Scientist: The target is a transcriptional repressor from a Chloroflexaceae bacterium: MAAQTQAADAVWRERVARALAESGQRRTVPRQAILDWMAAAGAPFSAEQVVVALEQQQGISSRSTIYRLIDWLVAQGWLTRIYNTDDLHTYVRIQPGHHHMAVCTQCGATQVISDCAIEESIQPVLTATNFEVHGHMLELYGLCGPCRAVLARDPQQRGSGPIQPERASQQP

The starting design is an 81-residue minibinder: MSETIKAKAKNLREALQIALFHALKMAGGETKGFIPFHIFAEKDRYRIYIIVNLEKSIVRAHAVLDKDGNENIDITRREKR

Folding the sequences together gives this model.
């Protein structure tokens, strides 16, 4: 899982850079630094984490540049927003089109799921409603193996992670 | 516009199908779009979010399936600008 995550992150980094260039935008040091930071982030990250790392600690980018790039990445399908109960806006790296992943709500660990069974599960409903799907994504949230082992020893910590289900319904 | 639906589902797949069906019926005359699914596996229940992204509106369904097969689905439709 960790080795696949690192390889997938490198693929993500290269594909995003290509998409940015193809959109007619110039490669700039601040944008490259932001993408590099995001690709190295191992868990869901927040816009504030990027600002702290690249504006406040390094002075290599600005708040406005960071937010504009995040907005573009979300709009183009390279990031998806995940919320928690503390109004933190956290993001996970994705690829455009349909994708499937599992996210640990305790530690933020992610795994790409290659099985596309969701389409077969929803097809009867699409047929019954005469609805055409132009794309979908499936995100499953639960506990990874290590976190299940930890919580089996200390159940009081369950549900205290950064990712909370109630916030997902509040954003378009 | 909003609705609440109560249903029975034997498993997650059926719960997903029921929630999606009702969300698509609330889409009105719009018949195509992009649909994200977010599913939370909680201690003794599943929480399902379906977002039907249409050309002129968004339909969101929030369903909770408990371990007894009871499903509660809240659906809202909102016009885009």
């Amino acid at each position: 899982m960790a080795a696949q995550t690192q390889a997938a992150d490198a693929v993500w980094r290269e594909r995003v850079a290509r998409a940015l260039a193809e959109s007619g935008q110039r490669r700039t040091v601040p944008r490259q630094a932001i993408l590099d930071w995001m690709a190295a982030a191992g868990a869901p990250f927040s816009a504030e984490q990027v600002v702290v790392a690249l504006e406040q600690q390094q002075g290599i980018s600005s708040r406005s540049t960071i937010y504009r790039l995040i907005d573009w990445l979300v709009a183009q399908g390279w990031l998806t927003r995940i919320y928690n109960t503390d109004d933190l806006h956290t993001y996970v790296r994705i690829q455009p089109g349909h994708h499937h992943m599992a996210v640990c709500t305790q530690c933020g660990a992610t795994q790409v799921i290659s099985d596309c069974a969701i389409e077969e599960s929803i097809q009867p409903v699409l047929t019954a409603t005469n609805f055409e799907v132009h794309g979908h994504m499936l995100e499953l949230y639960g506990l990874c193996g290590p976190c299940r082992a930890v919580l089996a020893r200390d159940p009081q910590q369950r549900g205290s992670g950064p990712i909370q289900p109630e916030r997902a319904s509040q954003q378009p | 516009m909003s609705e609440t639906i109560k249903a029975k589902a034997k498993n997650l797949r059926e719960a997903l199908q029921i929630a999606l069906f009702h969300a698509l019926k609330m889409a009105g005359g719009e018949t195509k779009g992009f649909i994200p699914f977010h599913i939370f596996a909680e201690k003794d229940r599943y929480r399902i979010y379906i977002i039907v992204n249409l050309e002129k509106s968004i339909v969101r369904a929030h369903a909770v399936l408990d371990k007894d097969g009871n499903e509660n689905i809240d659906i809202t439709r909102r016009e885009k600008r």

How does it sit?

Colleague: The binder's second strand pairs with the target backbone from Glu132 to Tyr141. Its first helix lays Leu20, Phe21 and Leu24 against a largely hydrophobic target patch of Ile122, Val125, Thr129 and Phe131. All structures and outcomes here are computed predictions, untested by experiment.

Scientist: Call the best design so far the parent. What about P36A with N53V? Binder Pro36, in the pairing strand, touches target Met137, while Asn53, in the third strand, has no regular partner.

Colleague: The variant ranks higher and becomes the parent. Ala36 touches target Ile94 as well as Met137, and Val53 grazes target Gln76 and Gly77. The pose shifts, bringing binder Phe34 against target Ile94 and Pro96. Removing proline may relax the strand, though neither substitution is tested alone.

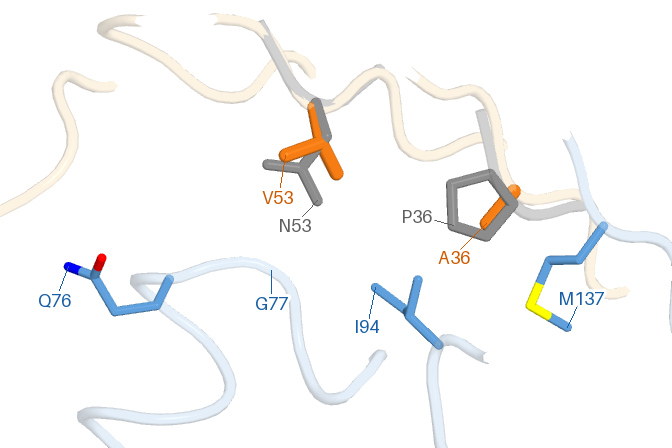
P36A and N53V near target Gln76, Ile94 and Met137, with old side chains gray and overlaid on the new pose, new ones orange and target residues blue. These views use one predicted model apiece and draw its polar contacts as dashes; the text follows the consensus of the predictions, so the two can differ.

Scientist: And K32R with A36L? In the pairing strand, Lys32 lies against target Glu132 and His134, and Ala36 against target Ile94 and Met137.

Colleague: Predicted affinity falls. Arg32 adds a hydrogen bond to target His134, but the binder shifts, and Leu36 loses target Ile94 and only brushes Met137. Leucine may be too bulky here.

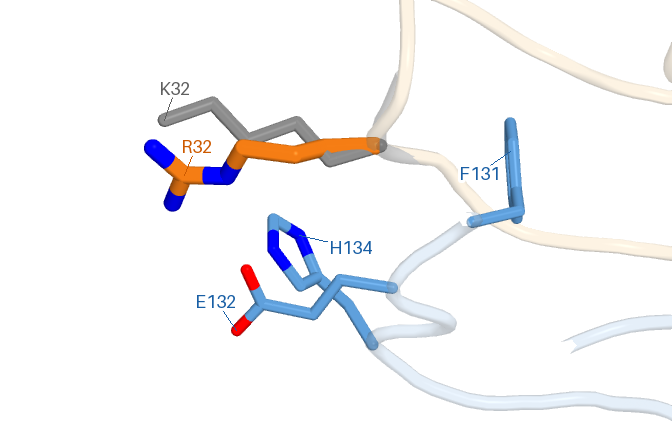
K32R beside target Glu132 and His134, with the old binder overlaid.

Scientist: What happens with F34H and I51L? Binder Phe34 touches target Ile94, Pro96 and Gly135 through Met137; Ile51, in the third strand, touches target Thr80 and Ile94.

Colleague: That pair is expected to hurt. His34 hydrogen-bonds to the target backbone at Gln95 and Gly135 but leaves Ile94 and Met137, and Leu51 loses target Thr80. The bonds may not repay the lost packing.

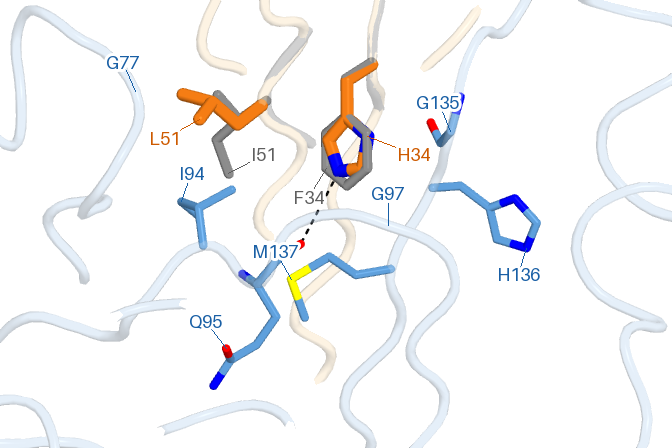
F34H and I51L near target Ile94, Gln95 and Gly135.

Scientist: How about T31I and V52F? The binder's loop residue Thr31 shares a backbone hydrogen bond with target Glu132, and third-strand Val52 meets target Phe131.

Colleague: The ranking is about the same, so the parent stays. Both contacts persist, and a backbone bond plausibly cares little which side chain is attached.

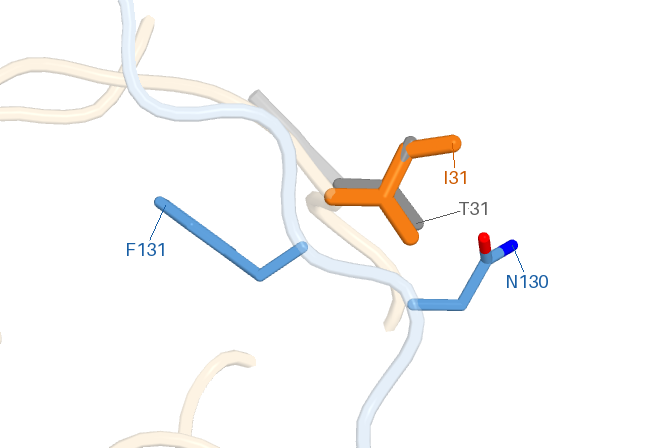
T31I beside target Asn130 and Phe131.

Scientist: And F34L with F40Q? Along the pairing strand, Phe34 covers the target around Ile94 and Gly135, while Phe40 rests on target Ile82 and Tyr141.

Colleague: The modelled interface deteriorates sharply. Leu34 touches only target His134 and Gly135, and Gln40 only target Tyr141. Thinner packing at both ends of the strand is a likely cause.

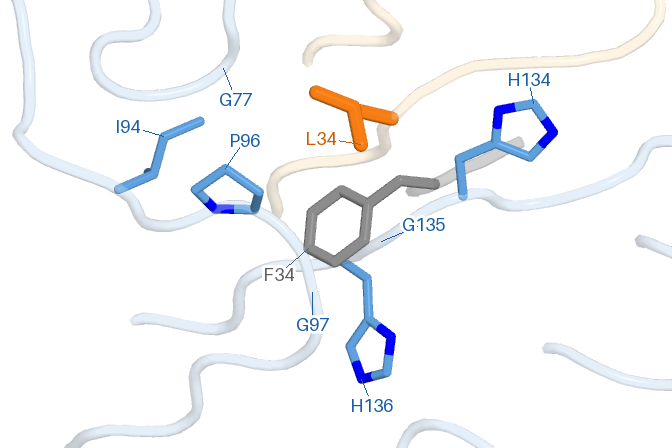
F34L near target Ile94, Pro96, His134 and Gly135.

Scientist: What of F40H with R81P? Binder Phe40 spans target Ile82 and Tyr141, and the binder's terminal Arg81 bonds through its backbone to target Gln76.

Colleague: This variant ranks lower. Pro81 keeps that bond, while His40 retains target Tyr141 but loses Ile82. A smaller, more polar ring probably covers that hydrophobic side chain less well.

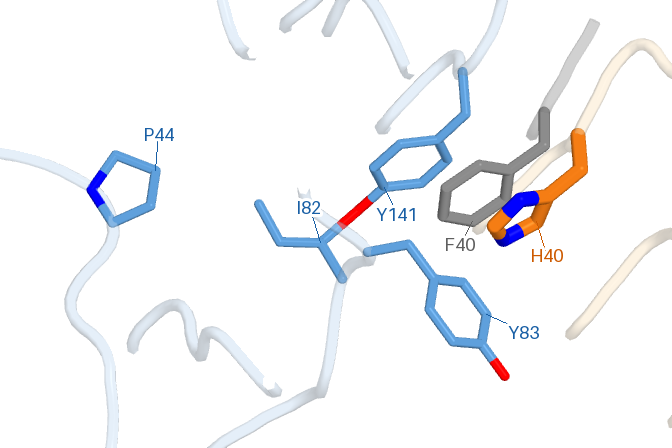
F40H beside target Ile82 and Tyr141.

Scientist: How do F21Y and E30A fare? Phe21, on the binder helix, meets target Val125 and Thr129; Glu30, in the following loop, skims target Phe131.

Colleague: Predicted affinity holds about level, and neither is kept. Both positions retain their contacts, suggesting that tyrosine's hydroxyl is accommodated but adds little.

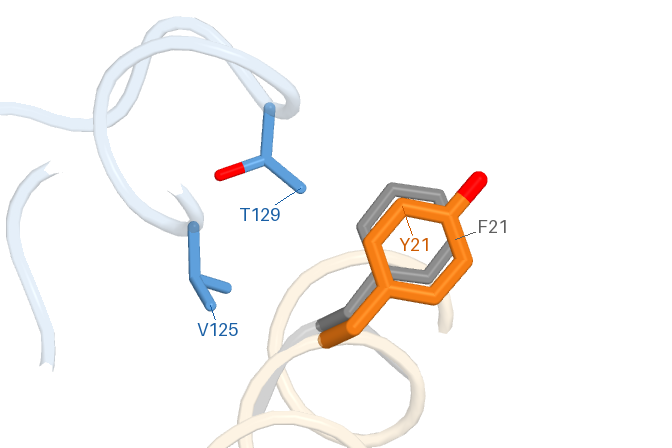
F21Y beside target Val125 and Thr129.

Scientist: Suppose G33I accompanies F34L. Binder Gly33 pairs with the backbone of target Glu132 and His134, next to Phe34 on its patch around target Pro96.

Colleague: Predicted affinity falls steeply. Ile33 pairs with target His134 and Gly135 instead, binder Thr31 loses its bond to target Glu132, and Leu34 loses target Pro96 and Met137. A branched residue replacing glycine may distort the pairing, though leucine could share the blame.

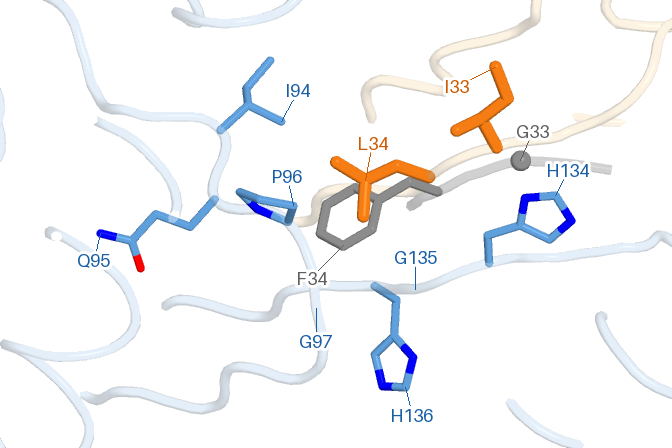
G33I and F34L near target Ile94, His134 and Gly135.

Scientist: What about L16K and I35V? Leu16, on the binder helix, grazes target Ile118. Ile35, in the pairing strand, nestles against target Phe131 and Val133.

Colleague: Together they are expected to hurt. Val35 keeps the backbone bonds but loses both packing partners, presumably because it is shorter. Lys16 merely brushes target Ser121.

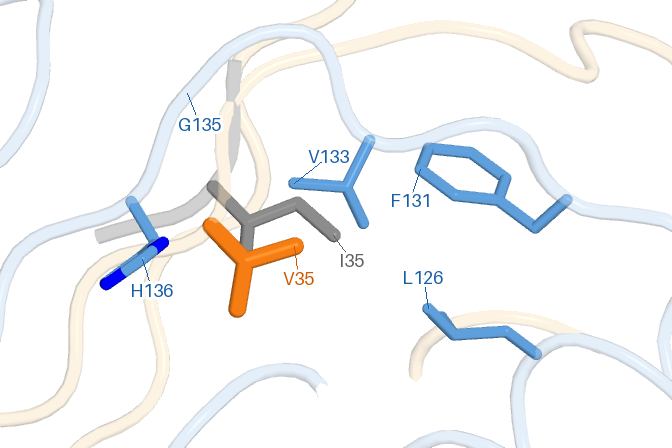
I35V near target Phe131 and Val133.

Scientist: And F21W with F34E? Binder Phe21 sits on target Val125 and Thr129, and Phe34 reaches target Ile94, Pro96 and Met137, among others.

Colleague: The modelled interface deteriorates. Trp21 keeps the same partners, but Glu34 touches only target His134 and Gly135. A carboxylate probably suits the hydrophobic part of that patch poorly.

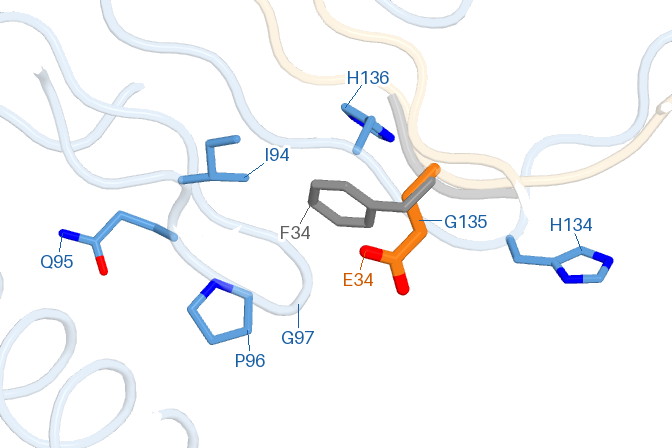
F34E near target Ile94, Pro96, His134 and Gly135.

Scientist: How about A23S with F34Y? Ala23, in the binder helix, has no lasting target contact, while Phe34 has that broad patch.

Colleague: There is no real change in rank, and the parent stands. Ser23 stays out of contact. Tyr34 hydrogen-bonds to the target backbone at Gln95, Gly97, His136 and Met137 but gives up Ile94, so gains and losses may cancel.

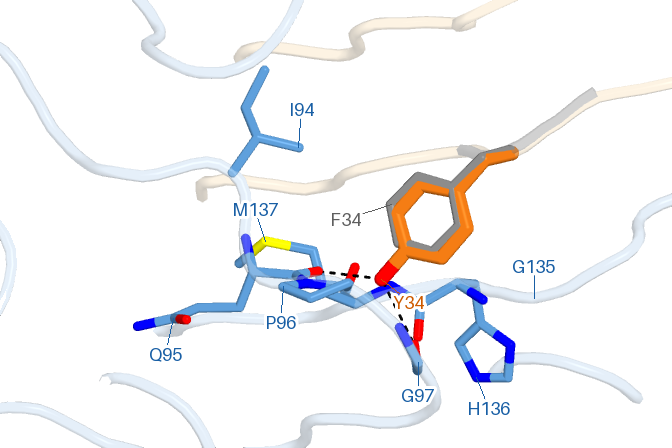
F34Y near target Gln95, Gly97, His136 and Met137.

Scientist: What about A27R with F34N? Ala27, also in the binder helix, lacks a regular partner, and Phe34 again starts against target Ile94, Pro96 and Gly135 through Met137.

Colleague: Predicted affinity rises, and both substitutions enter the parent. Arg27 hydrogen-bonds to the backbone of target Thr129 and Asn130 and lies against Phe131. Asn34 contacts only target Gly135, bonding to its backbone. Arginine suits the exposed carbonyls at a helix end and may outweigh the lost ring, but its contribution is not isolated.

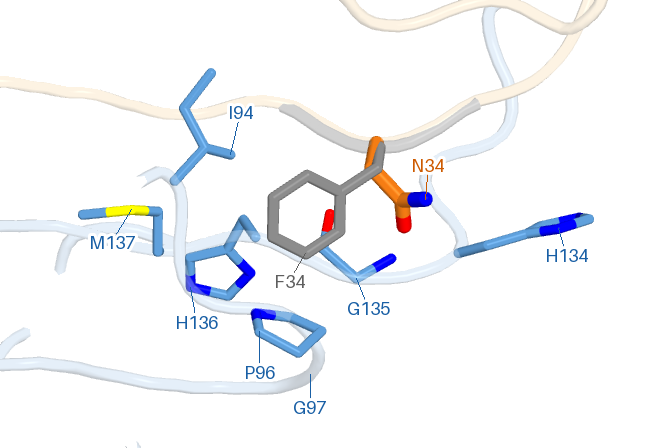
F34N near target Ile94, Pro96 and Gly135.

Scientist: On that parent, what do K32R and I35K do? Binder Lys32 touches target Glu132 and His134, and Ile35 touches target Phe131 and Val133.

Colleague: The variant ranks far lower. Arg32 bonds to target His134 and Lys35 to target His136, but Lys35 leaves target Phe131. The pose shifts, and binder His38 loses its hydrogen bonds. Placing a charge beside target Ile122 and Val133 is probably costly.

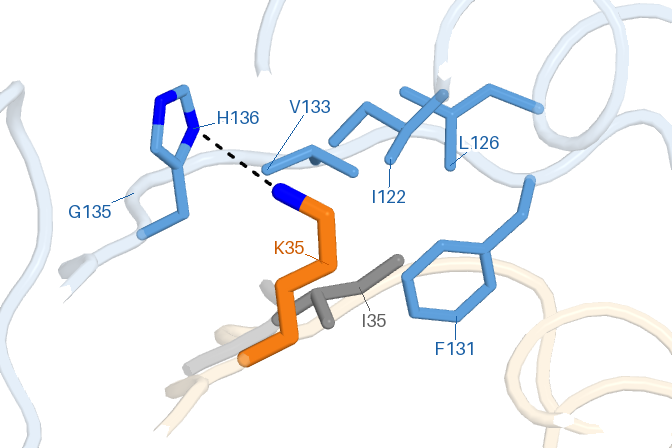
I35K near target Ile122, Phe131, Val133 and His136.

Scientist: And L20F with F37Y? The binder's helical Leu20 meets target Ile122 and Val125; Phe37, in the pairing strand, meets target Ile118, Ile122 and Leu138.

Colleague: Predicted affinity drops. Both keep their partners and Phe20 adds target Leu126, though binder His38 loses its bond to target Tyr141. The contacts at the substituted positions don't explain the result.

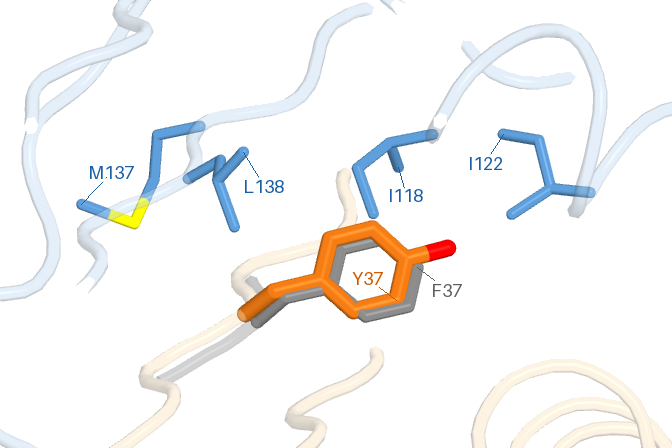
F37Y beside target Ile118, Ile122 and Leu138.

Scientist: What of A36G and H38Q? Binder Ala36 touches target Ile94 and Met137. Along the same strand, His38 hydrogen-bonds to target Thr80 and Tyr141 and touches Val92 and Met137.

Colleague: These are expected to hurt. Gly36 hardly reaches target Met137, and Gln38 bonds to target Glu139 instead. As the pose shifts, binder Ile51 leaves target Thr80 and Ile94. The methyl group and ring may together help seat this face of the sheet.

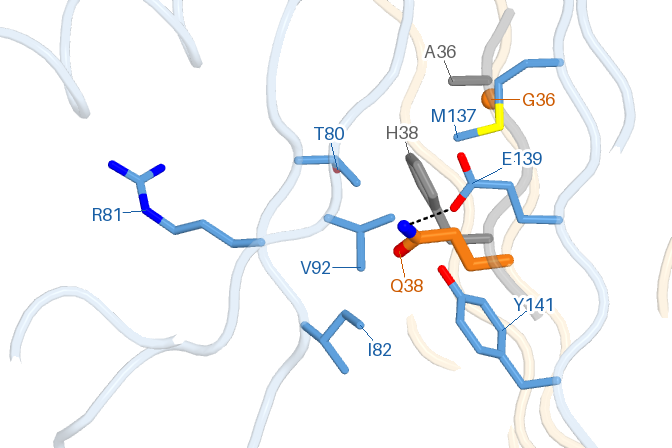
A36G and H38Q near target Thr80, Met137, Glu139 and Tyr141.

Scientist: How do L16W and I39W fare? Binder Leu16 just reaches target Ile118, and Ile39, in the pairing strand, lies against target Leu138 and Leu140.

Colleague: The pair ranks lower. Trp16 now touches target Ile118, Ser121 and Ile122, and Trp39 keeps the old partners and backbone bonds. The contacts offer no clear reason.

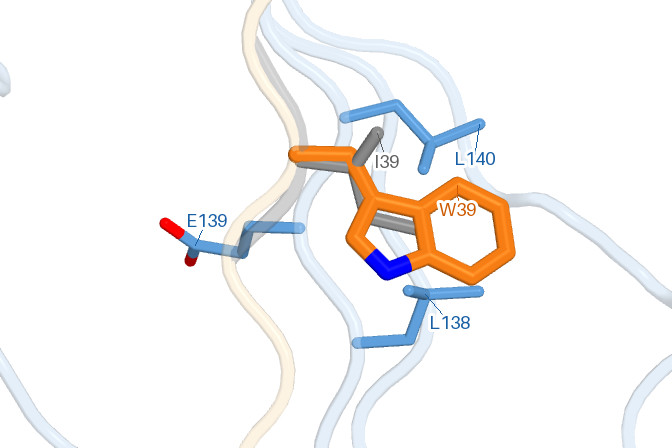
I39W beside target Leu138 and Leu140.

Scientist: And F40M with I51R? Binder Phe40 rests on target Ile82 and Tyr141, and Ile51 on target Thr80 and Ile94.

Colleague: The modelled interface deteriorates badly. Met40 keeps only target Tyr141, Arg51 finds no stable partner, and the shifted pose takes binder His38 out of its packing with target Thr80 and Val92. Weakening two hydrophobic supports probably loosens this face.

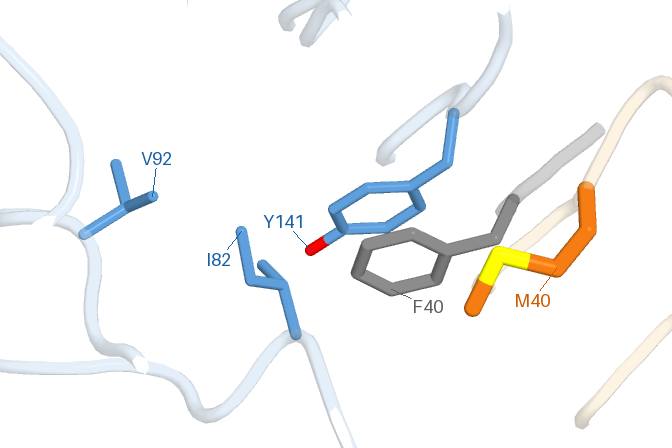
F40M near target Ile82, Val92 and Tyr141.

Scientist: What about I39R with D44L? Binder Ile39 touches target Leu138 and Leu140, while Asp44, in a binder loop, skims target Ile163.

Colleague: Predicted affinity falls. Arg39 keeps the backbone pairing and target Leu140 but loses Leu138, and Leu44 makes no lasting contact. A charged side chain likely matches those target leucines poorly.

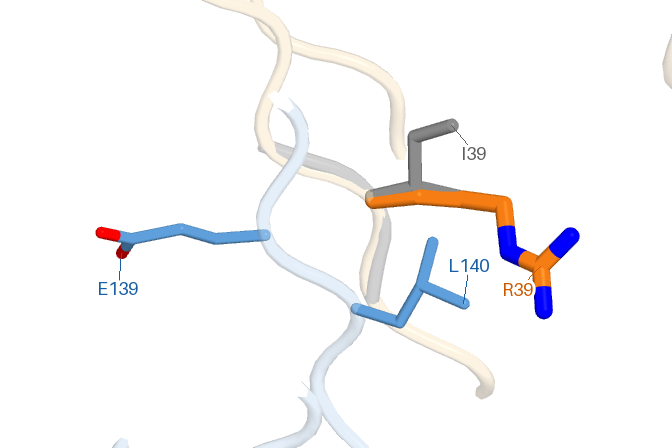
I39R beside target Glu139 and Leu140, with the old binder overlaid.

Scientist: Which design is best overall?

Colleague: The one carrying A27R, F34N, P36A and N53V, which ranks far higher than the start and has a confidently predicted interface: MSETIKAKAKNLREALQIALFHALKMRGGETKGNIAFHIFAEKDRYRIYIIVVLEKSIVRAHAVLDKDGNENIDITRREKR

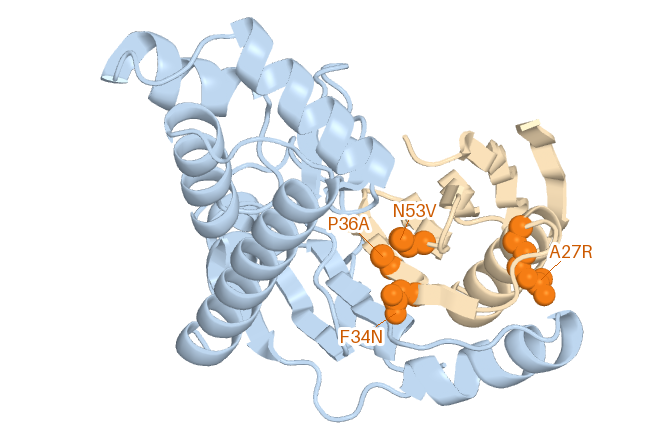
The final complex, with the target pale blue, the binder pale orange and the side chains of A27R, F34N, P36A and N53V as orange spheres.

Scientist: So what does this target want from a binder?

Colleague: The predictions favor a strand paired along target Glu132 to Tyr141 and supported on both faces, although paired substitutions leave each residue's role an inference. On one face, binder Ile35, Phe37 and Ile39 join the helix's Leu20, Phe21 and Leu24 in hydrophobic packing, while Arg27 bonds to the backbone where the target helix ends. On the other, they favor a small alanine at binder position 36, a hydrogen-bonding histidine at 38, phenylalanine at 40 and isoleucine at 51. Glycine at 33 appears to preserve the pairing. Position 34 accepts phenylalanine or tyrosine, or asparagine alongside Arg27, whereas variants with leucine, histidine or glutamate there rank lower.

The predictions disfavor charges at binder positions 35, 39 and 51, bulk at 33 or 36, and side chains at 40 that lose target Ile82. They also give no general reward for larger rings, even when these add contacts.